The target is the copper chaperone NosL from Campylobacterota.

Target sequence: MKSFNLLLILAISFFTACNSTQHSGAKEPQSDSRVCPKCHMELDKSNAHSASIVKNNSLYYFDDIGCLILWSHENKLDAKSAKVFTKDSARYIDATKAHYKIGEKTPMSYGFVAFENSIEETIDFDEVRIKMLRGEHMANPKIRKQILGY

Starting nanobody, numbered sequentially along the chain: EVQLVESGGGLVQPGGSLRLSCAASGFTFSDYAMGWFRQAPGQEREFVALIVGFVDFRDYSDSARGRFTISRDNAKNTVYLQMNSLKPEDTGVYFCAAPEYGAGTNPDLYDYWGQGTQVTVSS

In silico complex, binder last:
Amino acid sequence: MKSFNLLLILAISFFTACNSTQHSGAKEPQSDSRVCPKCHMELDKSNAHSASIVKNNSLYYFDDIGCLILWSHENKLDAKSAKVFTKDSARYIDATKAHYKIGEKTPMSYGFVAFENSIEETIDFDEVRIKMLRGEHMANPKIRKQILGY
Amino acid sequence: EVQLVESGGGLVQPGGSLRLSCAASGFTFSDYAMGWFRQAPGQEREFVALIVGFVDFRDYSDSARGRFTISRDNAKNTVYLQMNSLKPEDTGVYFCAAPEYGAGTNPDLYDYWGQGTQVTVSS
Repeated sequence: MKSFNLLLILAISFFTACNSTQHSGAKEPQSDSRVCPKCHMELDKSNAHSASIVKNNSLYYFDDIGCLILWSHENKLDAKSAKVFTKDSARYIDATKAHYKIGEKTPMSYGFVAFENSIEETIDFDEVRIKMLRGEHMANPKIRKQILGY
Repeated sequence: EVQLVESGGGLVQPGGSLRLSCAASGFTFSDYAMGWFRQAPGQEREFVALIVGFVDFRDYSDSARGRFTISRDNAKNTVYLQMNSLKPEDTGVYFCAAPEYGAGTNPDLYDYWGQGTQVTVSS
């Protein structure tokens, strides 16, 4: 992402945290590359809970792994080609190589978190995808209660 | 008030087909998931199929996959279960269900239930 002139920056300073983090091999979208196309929220500067995918040579970022899955399904994309930001190694890796847990507060409340290293009681990306599409995630109050125990 | 009414059950020979319907009223049909469950005598209610409306996602139990097809008609507020290649073990009462939020394969996630329609597969 390139810097814009002072006037434009001032006009959007309340709503955006411009960030230069980019995935290679994708055509850069304009000023909204850090805005999730599914929920329209801007990614946190830490990239926590985020994901990305390439569609038609454009790189798209998502503030929640759940948003990636829903958007990919709506656009008939194979979400297995996505990358997810890991909590333990703080970097984007292939979604299919990550290990997942559910239980954290995430921007859209779906609650899935990616890890690069194998840890106990994790599920794979295909199960995350199916659970998201079924509605078996923490934005469902019954599921949240089951996972958090209260 | 939410109402779900199943129809289309009956007696059929093994290898036959039935189409179940679930007419829904009292909520915004296109925004919600709908599920089909079945209960054989002496058994717990088990998941058969679900459809999540706004993402057009469908899922099936292992026993239903490849033989049953869930679909919906938003204009008629109706969900369907086309059942092909029926087997005696498909015998049971079939229920449609709707959750207030989300969906899943666990019956406890569903808040509204129809009264059921009997499907009997025998020679």

All structures and binding effects described here are computed, not measured.

## A103T

Binder residue A103, in CDR3, forms a backbone-to-backbone hydrogen bond with target R134. Per the model, binding after A103T moves downward relative to the starting design, which remains the incumbent. The mutant has no reliable pose, but threonine's branched side chain may interfere with the close approach of the two backbones.

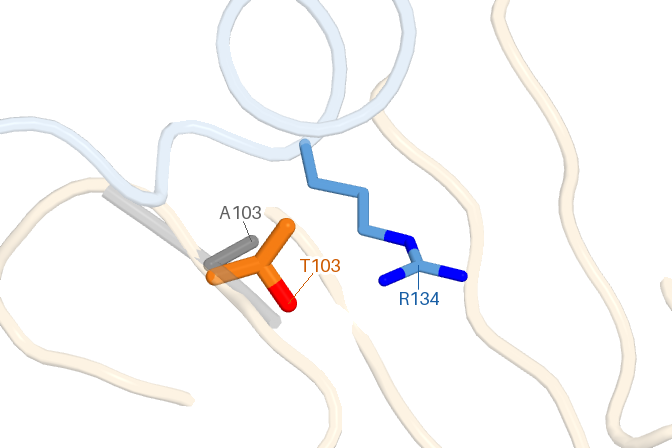
A103T beside target R134, with the old side chain in gray, the new one in orange and the target in blue. Each close-up shows one of several predicted models, with close polar atoms joined by dashes; the description keeps to bonds found in a majority of the models.

## A103W

A103W puts tryptophan in place of the same alanine, next to the backbone of target R134. Predicted target binding is diminished. The model cannot place this mutant with confidence, and a plausible reading is that an indole needs more room than the position offers.

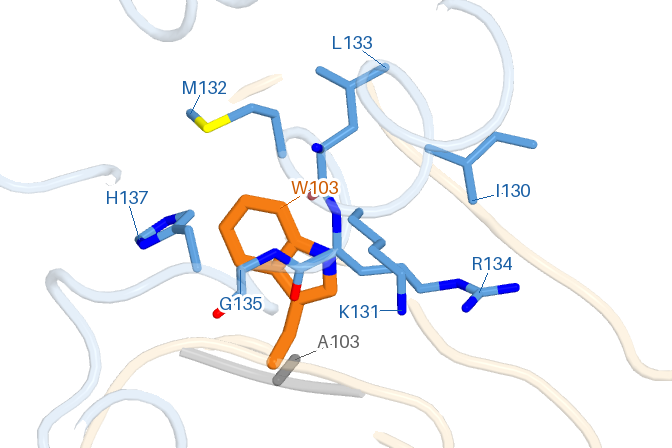
A103W laid onto the incumbent's pose, with target residues I130 to G135 and H137.

## F57I

Binder F57, in CDR2, packs against target H73, L133 and R134. Once F57I is in the sequence, affinity is expected to be lower. The new contacts are uncertain. Isoleucine remains hydrophobic but lacks the flat ring that probably lets phenylalanine span all three residues.

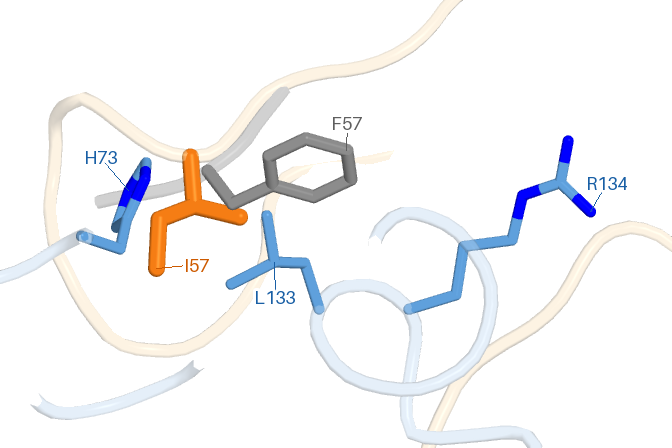
F57I superimposed on the incumbent's pose, near target H73, L133 and R134.

## F57W

F57W enlarges the aromatic group that lies against target H73, L133 and R134. Set against the incumbent, this variant is a weaker predicted binder. No dependable pose emerges, but the result suggests that the size and shape of the ring matter as well as its aromatic character.

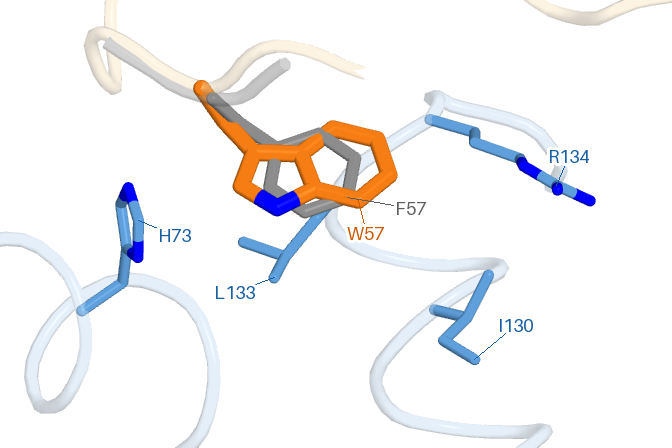
F57W with target H73, I130, L133 and R134.

## L50Y

Binder L50, in CDR2, only grazes target R134. After L50Y, modelled binding falls below that of the incumbent. The mutant's placement is unresolved, so contacts offer no explanation, although the longer, more rigid tyrosine may crowd the space around the arginine.

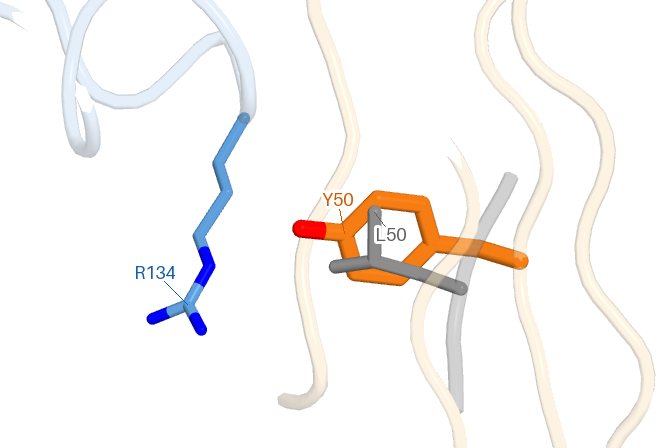
L50Y next to target R134.

## F57T

F57T exchanges the ring that touches target H73, L133 and R134 for a small polar side chain. The mutant shows reduced binding in the calculation. Its pose is uncertain, but threonine presumably supplies too little nonpolar surface to cover this patch.

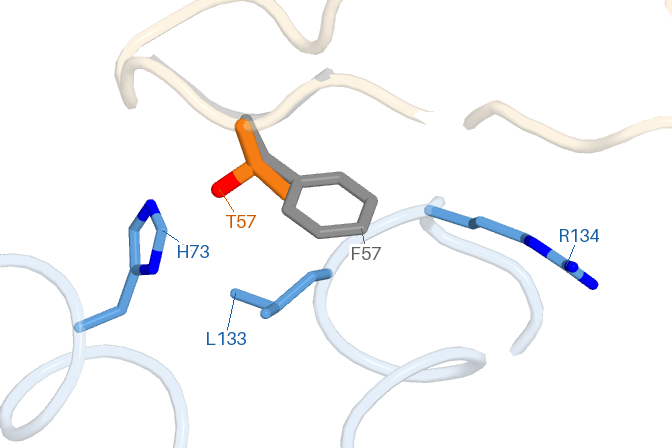
F57T laid onto the incumbent's pose, with target H73, L133 and R134.

## G104R

Binder G104, in CDR3, lightly touches target R134 and E136. With G104R in place, predicted affinity is lower. Arginine could in principle pair with E136, but there is no trustworthy pose to support this. Added bulk, repulsion from R134 or the loss of glycine's backbone freedom could each be responsible.

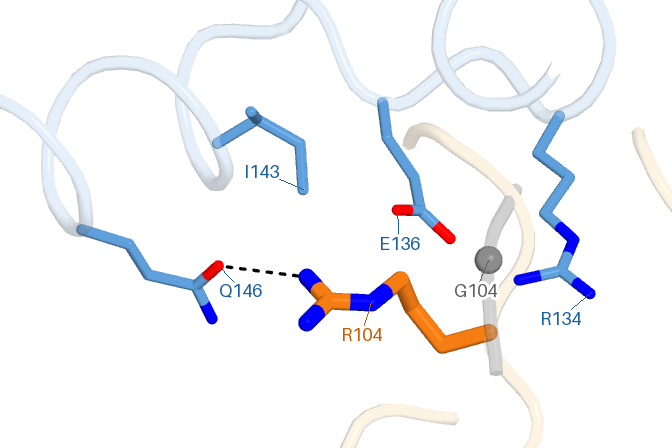
G104R among target R134, E136, I143 and Q146.

## L109A

Binder L109, in CDR3, rests against target I143. The L109A variant is computed to bind more weakly than the incumbent. The model settles on no clear arrangement, though shortening leucine to alanine probably gives up a useful hydrophobic contact.

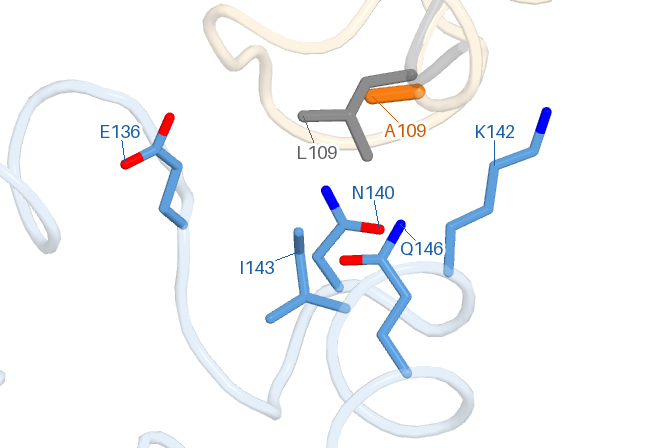
L109A with target E136, N140, K142, I143 and Q146.

## F57K

F57K introduces a flexible, positively charged chain where phenylalanine meets target H73, L133 and R134. According to the model, binding declines. No convincing pose results. A charge near R134 may add a penalty, but the simplest inference from all four replacements is that this site suits the shape of a phenyl ring.

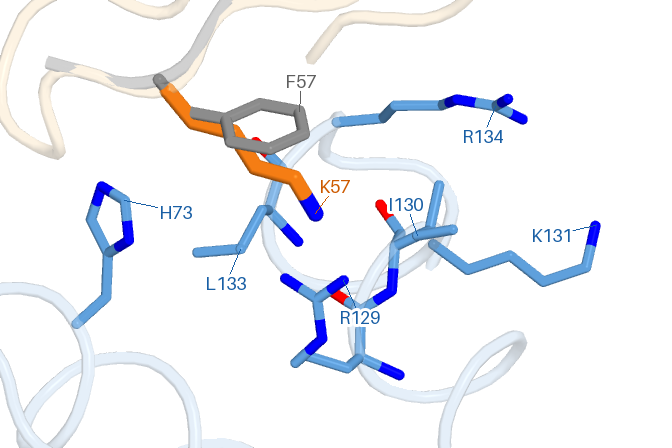
F57K overlaid on the incumbent's pose, with target residues including H73, L133 and R134.

## A103N

A103N adds an amide side chain at the residue whose backbone bonds to that of target R134. Computed binding is diminished for this mutant. Its contacts cannot be assigned reliably. Threonine, tryptophan and asparagine differ in chemistry but are all larger than alanine, which points to limited space.

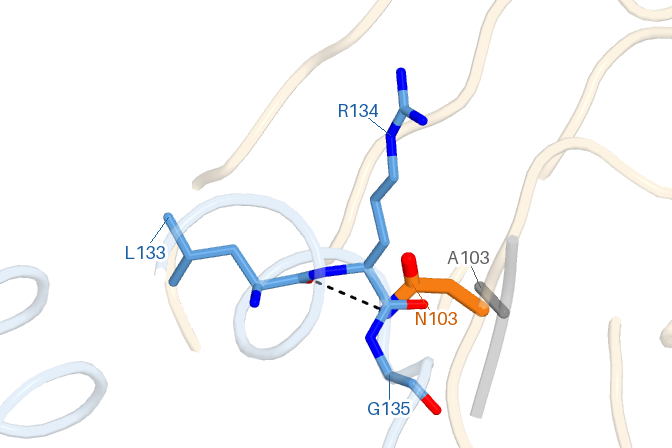
A103N beside target L133, R134 and G135.

## V55I

Binder V55, in CDR2, lies against target H73. Once V55I is in the sequence, predicted affinity is higher, and the mutant becomes the incumbent. I55 keeps the H73 contact, gains a backbone hydrogen bond with that residue and reaches target L133. Elsewhere, binder L50 now packs against target R134. The extra methylene probably lets the side chain bridge two helical residues where valine reaches only one.

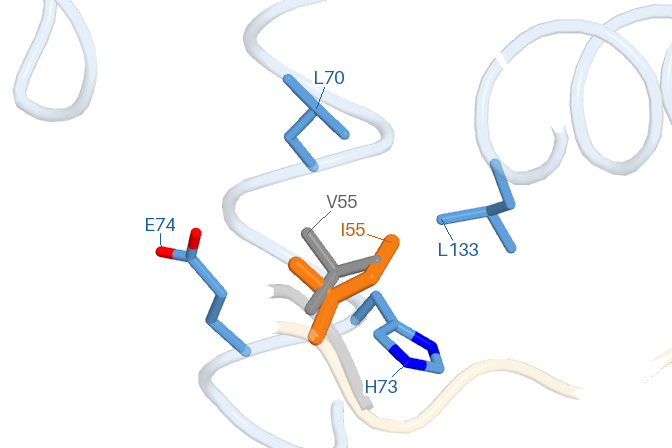
V55I with target L70, H73, E74 and L133.

## V52M

Binder V52, also in CDR2, makes only marginal contact with target L133 and R134. Set against the incumbent, the V52M variant is a stronger predicted binder, and the mutation is carried forward with V55I. M52 packs against R134, while the backbone hydrogen bond between binder I55 and target H73 disappears. Methionine is long, flexible and well suited to lying along an arginine side chain, and this packing apparently outweighs the lost bond.

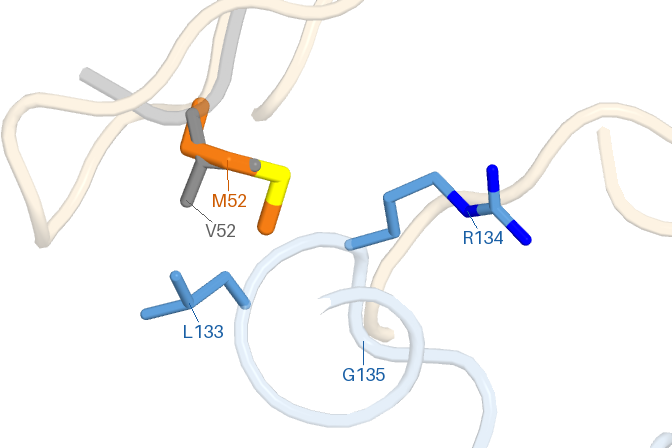
V52M near target L133, R134 and G135.

## P99A

Binder P99, in CDR3, has no persistent contact with the target. Per the model, binding after P99A moves upward, and the mutation joins V52M/V55I in the incumbent.

A99 itself only brushes target K142, but contacts shift along the loop. Binder Y101 trades its backbone hydrogen bond with target N140 for packing, and binder G102 gains a backbone hydrogen bond with N140. Binder T105 loses its packing against target R134, and binder D108 its backbone hydrogen bond with K142. The benefit is probably indirect: removing proline's ring may free CDR3 to settle differently on the target.

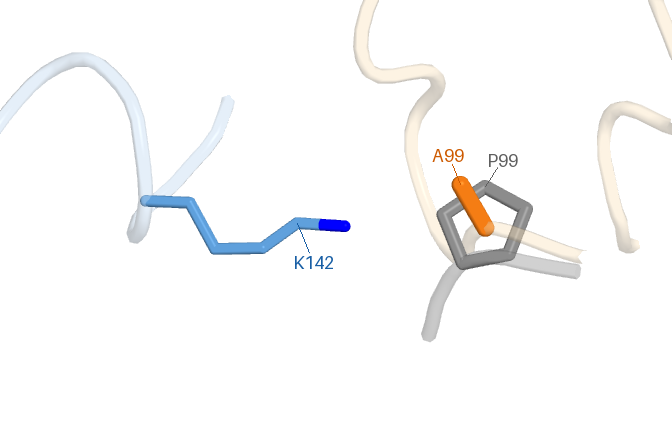
P99A with target K142.

## Y101W

Binder Y101 lies against target N140 and P141. In mutant Y101W, predicted binding is roughly preserved, and the incumbent keeps its tyrosine. W101 retains both contacts and extends to target A139. Either ring seems to cover the useful surface, so the added contact brings no evident advantage.

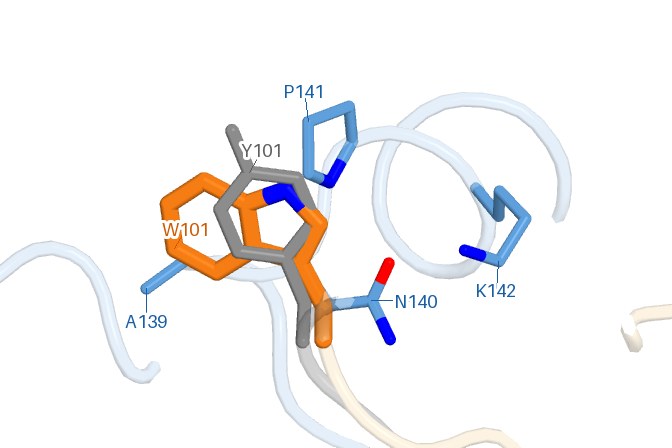
Y101W with target A139, N140, P141 and K142.

## G102A

Binder G102 makes a backbone hydrogen bond with target N140. Once G102A is introduced, affinity is expected to be lower, so glycine stays. A102 keeps the bond and adds packing against target G135 and N140, so the contacts do not explain the decline. The methyl group may strain a loop conformation that glycine adopts easily.

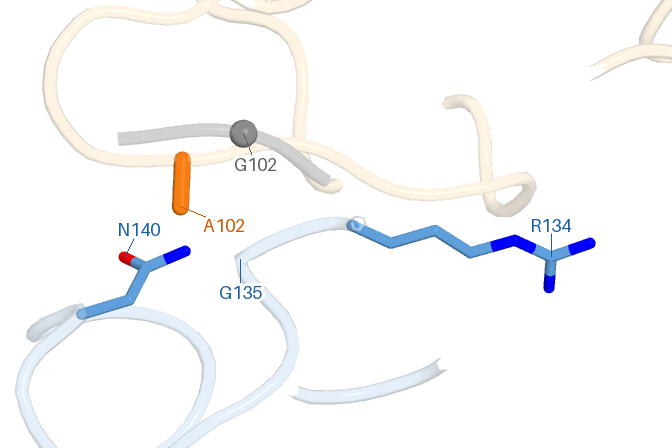
G102A beside target R134, G135 and N140.

## What NosL wants from a binder

The best design in the series is V52M/V55I/P99A. It ranks far above the start in predicted binding, and its interface is modelled with confidence.

Final sequence: EVQLVESGGGLVQPGGSLRLSCAASGFTFSDYAMGWFRQAPGQEREFVALIMGFIDFRDYSDSARGRFTISRDNAKNTVYLQMNSLKPEDTGVYFCAAAEYGAGTNPDLYDYWGQGTQVTVSS

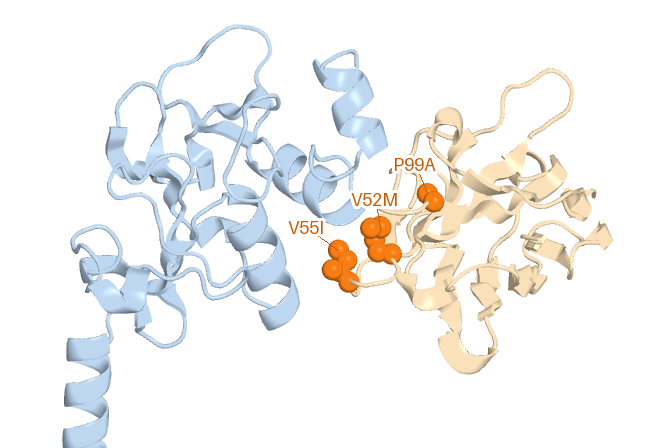
The final complex, with the target in pale blue, the binder in pale orange and the side chains that differ from the start as orange spheres.

The predictions favor a binder that surrounds target R134. Binder L50, M52 and F57 supply nonpolar packing, and D59 supplies a salt bridge. The arginine's backbone bonds to binder G104 in the final design, a role held by A103 at the start. On the neighboring patch of target H73 and L133, phenylalanine is preferred at binder position 57 and isoleucine over valine at 55, while binder D56 adds a backbone hydrogen bond with H73.

Along target N140 to I143, the favored CDR3 offers an aromatic ring at 101, leucine at 109 and an acidic D111 to pair with target K142, supported by backbone hydrogen bonds at 100, 102 and 109. Alanine is preferred to proline at 99.

The predictions argue against replacing F57, shortening L109, putting tyrosine at 50 or enlarging the small residues G102, A103 and G104. They favor modestly longer hydrophobic side chains at 52 and 55, together with a compact CDR3 tip that can bring its backbone close to the target.